The target is a DUF2922 domain-containing protein from Loigolactobacillus, and the sequence used here may be a single domain of it.

Target sequence: MVKTLTLRLHSGEQLILEQVHNVQVITDDAVINTTARNFFNIGAAEQYIITSSCGHTKLHRNDIASVVVN

The binding site lies mostly on strands, which contribute Leu9, Glu13, Leu15, Ile49 and the stretch from His56 to His60. Cys54 and Gly55 in a loop and Asp63 in a helix complete it. The binder is a 124-residue nanobody.

Starting nanobody: QVQLQESGGGLVQAGGSLRLSCAASGRTSSIYTVGWFRQAPGKEREFVAAINWNGGSTYDADSVKGRFAISRDNAKNTVYLQMNSLKPEDTAVYYCAASRYYTTGIYEDDYDYWGQGTQVTVSS

Modelled complex:
Amino acid sequence: MVKTLTLRLHSGEQLILEQVHNVQVITDDAVINTTARNFFNIGAAEQYIITSSCGHTKLHRNDIASVVVN
Amino acid sequence: QVQLQESGGGLVQAGGSLRLSCAASGRTSSIYTVGWFRQAPGKEREFVAAINWNGGSTYDADSVKGRFAISRDNAKNTVYLQMNSLKPEDTAVYYCAASRYYTTGIYEDDYDYWGQGTQVTVSS
Repeated sequence: MVKTLTLRLHSGEQLILEQVHNVQVITDDAVINTTARNFFNIGAAEQYIITSSCGHTKLHRNDIASVVVN
Repeated sequence: QVQLQESGGGLVQAGGSLRLSCAASGRTSSIYTVGWFRQAPGKEREFVAAINWNGGSTYDADSVKGRFAISRDNAKNTVYLQMNSLKPEDTAVYYCAASRYYTTGIYEDDYDYWGQGTQVTVSS
């Protein structure tokens, strides 16, 4: 089931990504494919590639202040 | 399969202005973020500014905020860096870079293609 992610960055910027189909979680030693609901719970994450209706968005874990899944 | 060519560098006196250009060629439909980085002698390369290809969102390093402006011309596949109120500290080789991803643009490792650089020298 696809979800909408609302991400607030530490910069103050807000990103709204609709129809999220997949999130690749990039760690030091692995790439994990997961869901909009689960990706932010992966503790070793360094970066994410989020596939949504607007395309592929790459974000660094440390830039994300909060995530809301709808 | 994407080539980037910077131009517009040169020698300018402090307080002056320059406009850098970054022309993209090849498979430019795969490019979603373009950024500028700079490297002064003996220093690590640092982020200057970035622009997202579809929405026009821009990001600026604090050191250039209010003085530099990034923009683009979709018809020419070209990104510009307007540099005003130049200081000797802005002296560096300026690099254009492009990413296959929408990104905030501040991280070098998000960029897949790099130009060869153009020298900007600001005399006091």

Residues are numbered sequentially along each chain, not by an antibody scheme. All structures and binding effects described here are computed, and none is measured. Each variant is built on the best design so far, the incumbent, and compared with it.

## Phenylalanine at 107

What does p.Tyr107Phe do? The nanobody's Tyr107, in CDR3, rests against the target's His60 and Asp63 and hydrogen-bonds to Asp63.

Predicted affinity decreases sharply, and the model cannot place the variant reliably. Phenylalanine keeps the ring and lacks only the hydroxyl, which suggests that the bond to Asp63 matters.

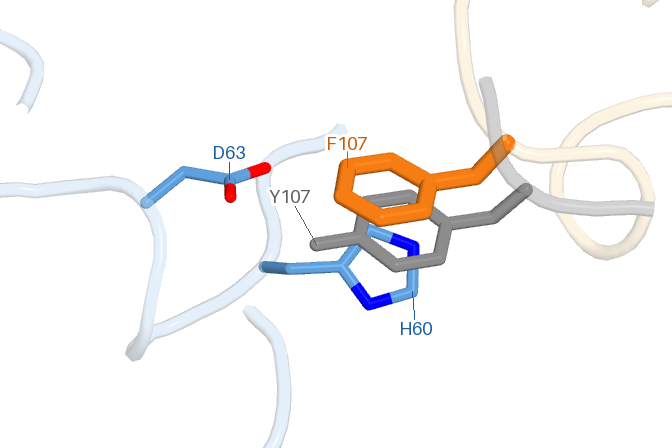
The p.Tyr107Phe replacement near the target's His60 and Asp63, with the old side chain in gray, the new one in orange and target residues in blue. Dashes in these pictures mark polar contacts in a single prediction; the description keeps to bonds found in a majority of the models.

## Valines at 59 and 104

How does p.Tyr59Val + p.Thr104Val fare? The binder's Tyr59, in CDR2, touches and hydrogen-bonds to the target's Glu13, while Thr104 in CDR3 only grazes the target's Leu9 and Asp63.

The variant scores below the incumbent, with no dependable pose. Both replacements remove a hydroxyl near an acidic group, and either could be responsible.

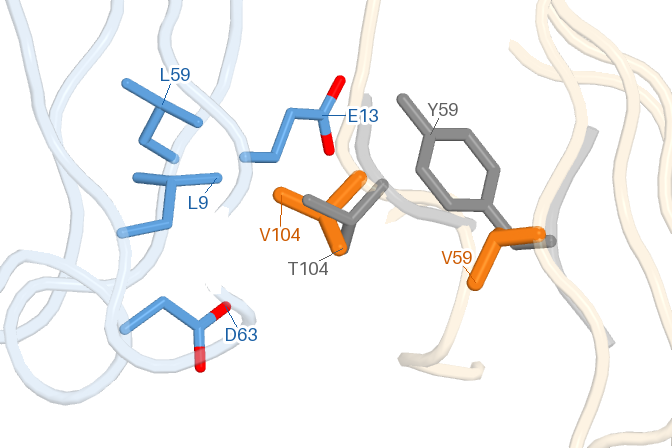
The p.Tyr59Val + p.Thr104Val pair with the target's Leu9, Glu13, Leu59 and Asp63.

## Tryptophan at 101

What follows from p.Tyr101Trp? The binder's Tyr101, in CDR3, lies against the target's Ile49, His56 and Lys58.

This replacement is predicted to impair binding. Its placement is uncertain, but the larger double ring may fit this surface less well.

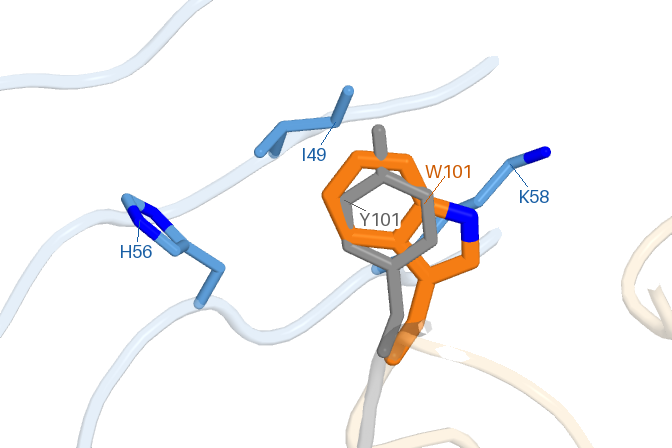
The p.Tyr101Trp replacement beside the target's Ile49, His56 and Lys58.

## Glutamate at 107

How does p.Tyr107Glu compare? It puts an acid in place of the binder tyrosine that meets the target's His60 and Asp63.

It ranks far lower, and no trustworthy pose emerges. The ring is gone, and a negative charge would probably be unwelcome beside Asp63.

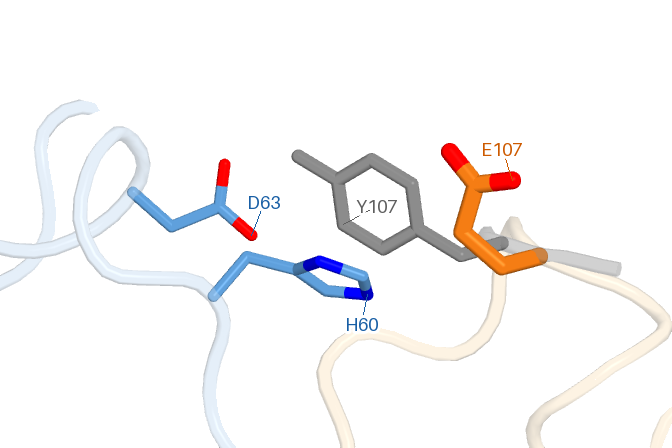
The p.Tyr107Glu replacement with the target's His60 and Asp63.

## Threonine at 107

What about p.Tyr107Thr? Threonine carries a hydroxyl, the group with which the binder's tyrosine can bond to the target's Asp63.

Predicted affinity decreases steeply, leaving the binding geometry unresolved. Threonine is probably too short to reach Asp63 or cover the target's His60.

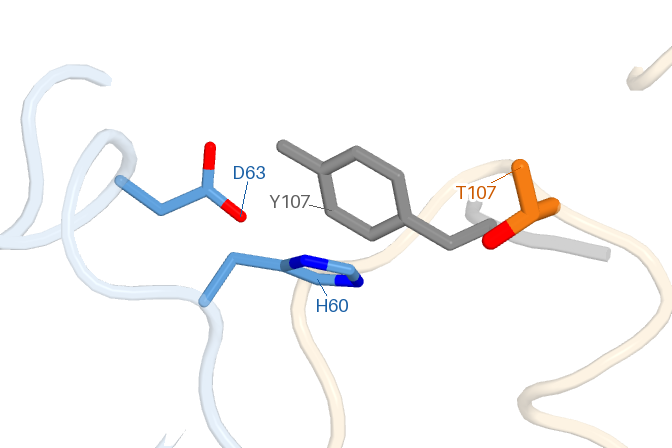
The target's His60 and Asp63 around p.Tyr107Thr.

## Asparagine at 107

What is the effect of p.Tyr107Asn? A neutral amide takes over from the binder's ring against the target's His60 and Asp63.

The variant scores far below the incumbent, again without a reliable pose. Since neither a bare ring nor a smaller polar group substitutes, the position seems to need ring and hydroxyl together. The starting design remains the incumbent.

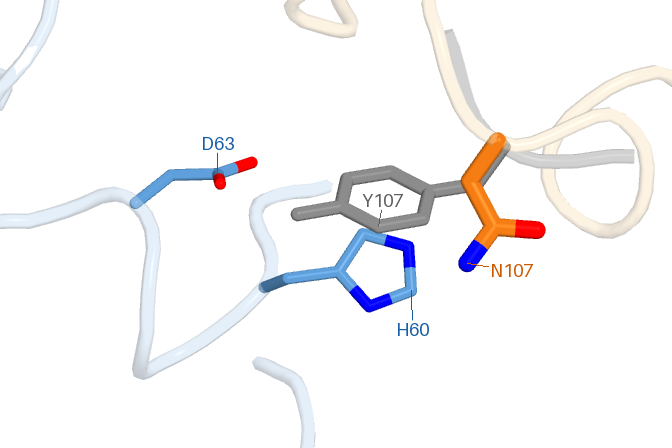
The p.Tyr107Asn replacement near the target's His60 and Asp63.

## Arginine at 104

Where does p.Thr104Arg land? The binder's Thr104 makes only glancing contact with the target's Leu9 and Asp63.

It ranks higher and becomes the incumbent. Arg104 leans on Leu9 and forms salt bridges with the target's Glu13 and Asp63. Its length and positive charge likely let it reach acidic groups that threonine leaves unused.

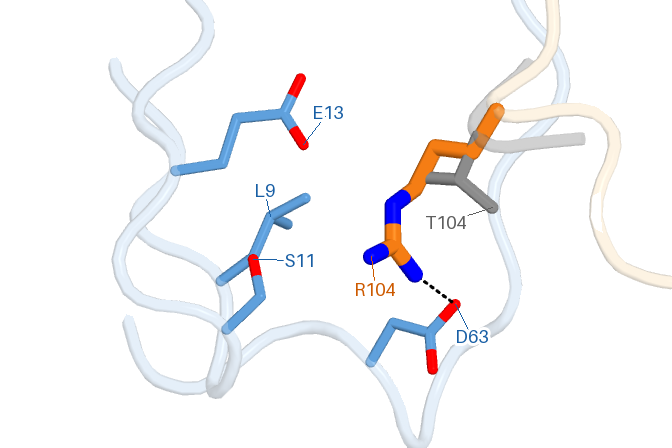
The p.Thr104Arg replacement among the target's Leu9, Ser11, Glu13 and Asp63.

## Lysine at 104, threonine at 109

What happens with p.Arg104Lys + p.Asp109Thr? The binder's Arg104 touches the target's Leu9 and bridges Glu13 and Asp63. Asp109, also in CDR3, hydrogen-bonds to the target's Gln47.

Predicted affinity decreases, and the pose is uncertain. Lysine keeps the charge but lacks arginine's broad bonding group, while threonine may lose the link to Gln47. The two effects cannot be separated.

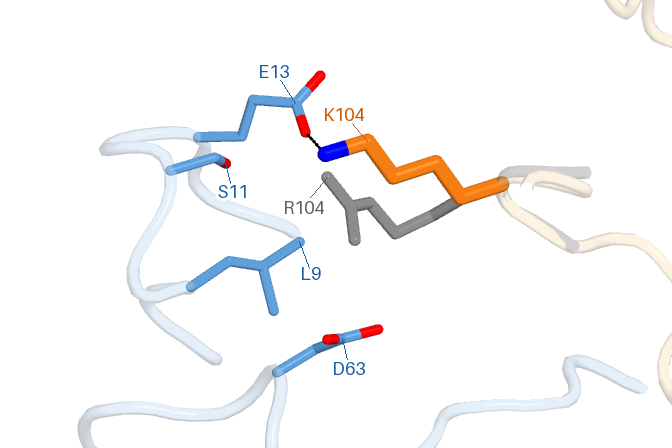
The p.Arg104Lys replacement with the target's Leu9, Ser11, Glu13 and Asp63.

## Isoleucine at 103

What does p.Thr103Ile bring? The binder's Thr103, in CDR3, hydrogen-bonds to the backbone of the target's Lys58.

The variant scores below the incumbent. Ile103 touches Lys58 but has no hydroxyl for that bond. Elsewhere, the binder's Asp110 settles against the target's His60, and its Asp109 loses the bond to Gln47. The new packing apparently does not repay the losses in this loop.

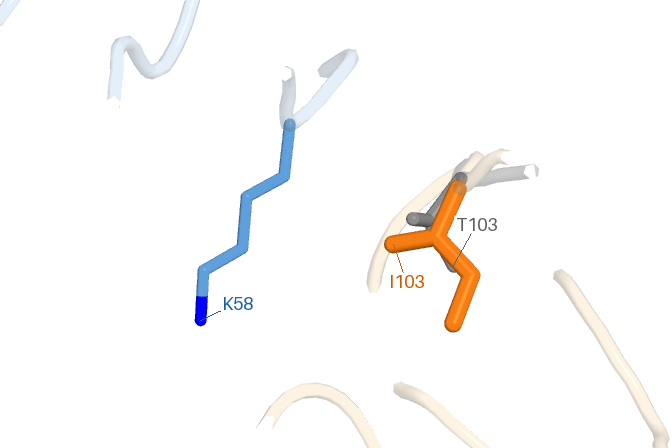
The p.Thr103Ile replacement next to the target's Lys58.

## Threonine at 101

How does the interface respond to p.Tyr101Thr? The binder's Tyr101 spans the target's Ile49, His56 and Lys58.

This change is predicted to impair binding severely, and the model settles on no convincing pose. A small side chain presumably leaves much of that patch uncovered.

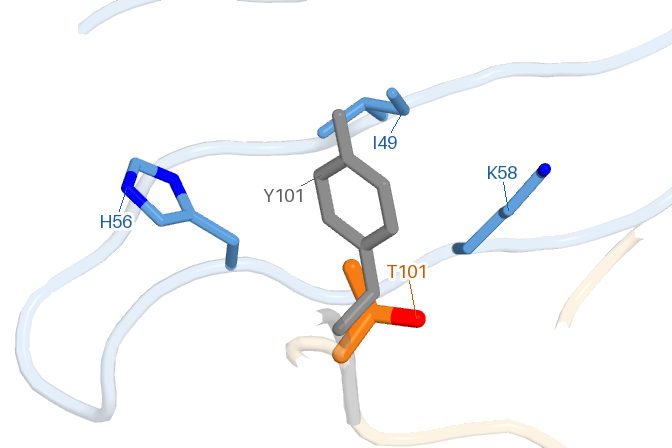
The p.Tyr101Thr replacement with the target's Ile49, His56 and Lys58.

## Phenylalanine at 110

What comes of p.Asp110Phe? The binder's Asp110, in CDR3, forms a salt bridge with the target's Lys58 and a hydrogen bond with His60.

The variant ranks much lower and cannot be positioned with confidence. Phenylalanine can make neither interaction, and its bulk may also crowd this polar spot.

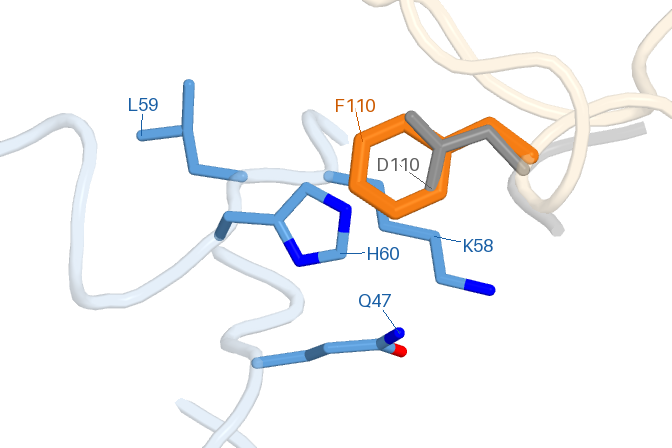
The p.Asp110Phe replacement near the target's Gln47, Lys58, Leu59 and His60.

## Isoleucine at 102, leucine at 108

How does p.Tyr102Ile + p.Glu108Leu perform? Both sit in the binder's CDR3. The backbone of Tyr102 hydrogen-bonds to the backbones of the target's His56 and Lys58, while Glu108 has no lasting contact with the target.

Predicted affinity increases greatly, and both replacements enter the incumbent. Ile102 keeps the backbone pairing and adds contact with the target's Cys54, while Leu108 also stays clear of the target. The binder's Thr103 now rests against Lys58 and its Asp109 bonds to His60, although Asp110 loses its salt bridge.

Isoleucine favors strand conformations and may steady the pairing, but this variant cannot assign the gain to either replacement.

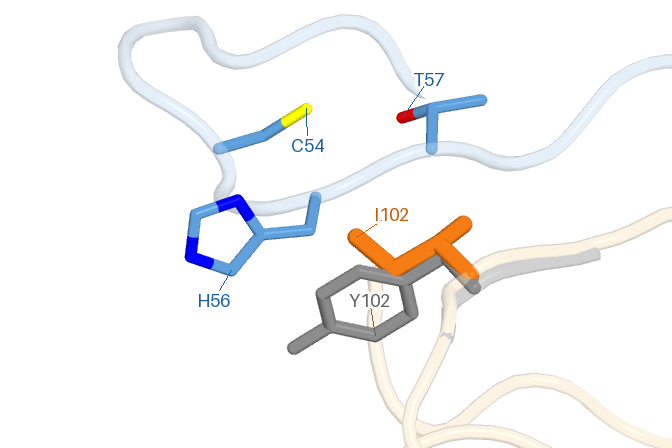
The p.Tyr102Ile replacement beside the target's Cys54, His56 and Thr57.

## Methionine at 101

What changes with p.Tyr101Met? A flexible chain replaces the binder's ring against the target's Ile49, His56 and Lys58.

The result scores well below the incumbent. Met101 still reaches Ile49 and Lys58 but misses His56, and the binder's Thr103 loses its bond to the Lys58 backbone. Taken with tryptophan and threonine, this suggests that the patch prefers a flat ring of tyrosine's size.

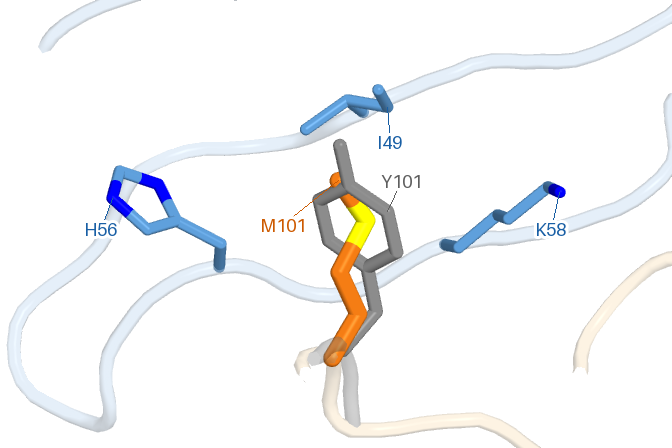
The target's Ile49, His56 and Lys58 around p.Tyr101Met.

## Leucine at 103

How does p.Thr103Leu turn out? The binder's Thr103 now both touches the target's Lys58 and hydrogen-bonds to its backbone.

It is predicted to improve binding and is carried forward. Leu103 keeps the contact and gives up the bond. The binder's Ile102 gains contact with the target's Gly55 and Thr57. Its Arg104 shifts from Leu9 to Leu15 and lets go of Asp63, and its Asp109 releases Gln47.

Isoleucine also gave up the backbone bond yet ranked lower, so hydrophobicity alone is an unlikely explanation. Leucine branches farther from the backbone and may let the loop settle better, though the two were tested in different incumbents.

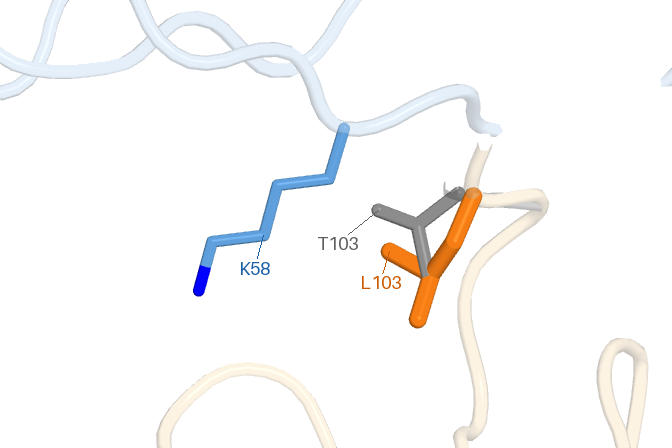
The p.Thr103Leu replacement against the target's Lys58.

## Tyrosine at 102, serine at 107

What results from p.Ile102Tyr + p.Tyr107Ser? The binder's Ile102 touches the target's Cys54, Gly55 and Thr57 and pairs with the His56 and Lys58 backbone. Its Tyr107 meets His60 and bonds to Asp63.

Predicted affinity decreases heavily, with no credible pose. Losing Tyr107 is a likely cause, given the earlier variants there, but position 102 may contribute.

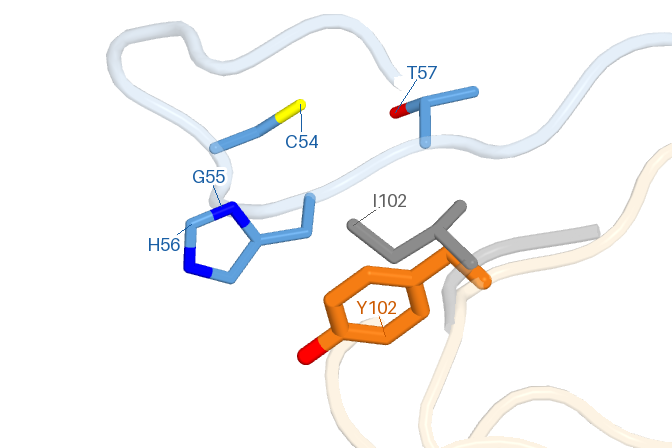
The p.Ile102Tyr replacement with the target's Cys54, Gly55, His56 and Thr57.

## Tyrosine at 102

What does p.Ile102Tyr do alone? It restores the binder's original residue where isoleucine meets the target's Cys54, Gly55 and Thr57.

The variant ranks lower. Tyr102 keeps the backbone pairing and touches Cys54 and Thr57, but not Gly55. This isolates an advantage for isoleucine, perhaps a closer fit to the target's loop. The drop is smaller than in the previous variant, pointing to an added cost from the binder's Ser107.

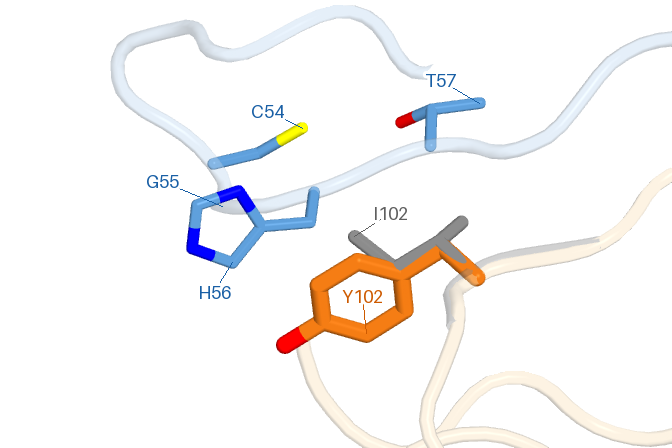
The lone p.Ile102Tyr replacement beside the target's Cys54, Gly55, His56 and Thr57.

## Tyrosine at 102, threonine at 104

Where does p.Ile102Tyr + p.Arg104Thr rank? The binder's Ile102 lies along the target's Cys54, Gly55 and Thr57, while its Arg104 forms a salt bridge with Glu13 and touches Leu15.

It scores far below the incumbent. Tyr102 keeps the backbone pairing, touches Cys54 and Thr57, and bonds to the Cys54 backbone. Thr104 reaches only the target's Leu9, and the binder's Tyr59 comes to rest against Glu13. The loss exceeds that of p.Ile102Tyr alone, which supports a role for arginine's salt bridge.

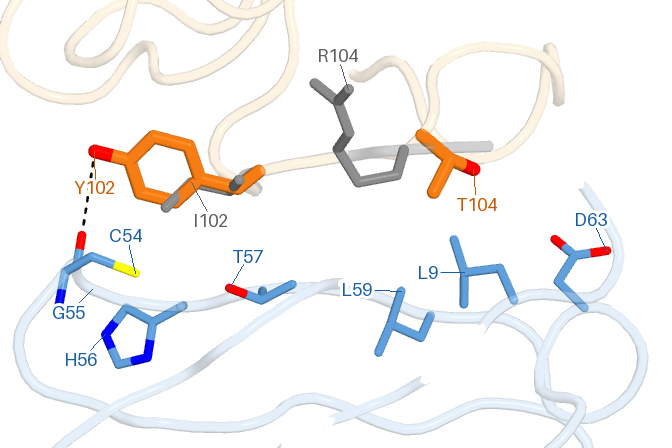
The p.Ile102Tyr + p.Arg104Thr pair with the target's Leu9, Cys54, Gly55, His56, Thr57, Leu59 and Asp63.

## The resulting design

The best design overall carries p.Tyr102Ile + p.Thr103Leu + p.Thr104Arg + p.Glu108Leu. It ranks far higher than the starting nanobody, and its predicted interface is moderately confident.

Final nanobody: QVQLQESGGGLVQAGGSLRLSCAASGRTSSIYTVGWFRQAPGKEREFVAAINWNGGSTYDADSVKGRFAISRDNAKNTVYLQMNSLKPEDTAVYYCAASRYILRGIYLDDYDYWGQGTQVTVSS

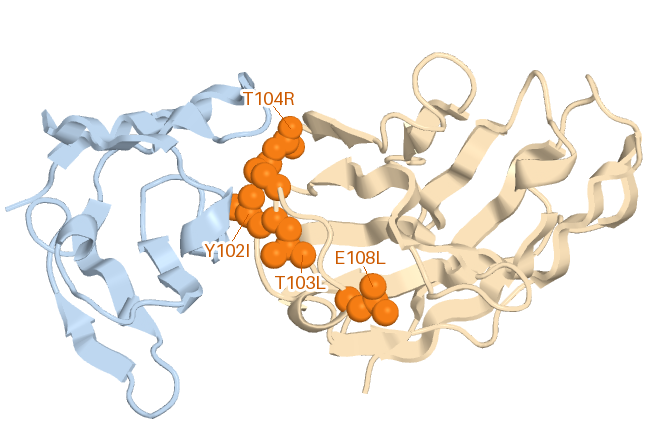
The whole final complex, with the target in pale blue, the binder in pale orange and side chains that differ from the start as orange spheres.

## What this target wants

The predictions favor a CDR3 that pairs its backbone with the target's His56 and Lys58 through position 102. Isoleucine suits that position, fitting against Cys54, Gly55 and Thr57. Leucine is favored at binder position 103, against the target's Lys58, and arginine at 104, where it reaches Glu13 and Leu15. The binder's Leu108 comes along without evidence of a benefit of its own.

The models also favor keeping several original binder residues. Tyr101 covers the target's Ile49, His56 and Lys58, and Tyr107 offers a ring to His60 and a hydroxyl to Asp63. Asp110 supplies a small acidic side chain, which in the final model bonds to His60 and again forms a salt bridge with Lys58.

The changes to avoid, by these predictions, are a larger or nonaromatic residue at 101, loss of either ring or hydroxyl at 107, a bulky hydrophobe at 110, and a return to a short, uncharged side chain at 104.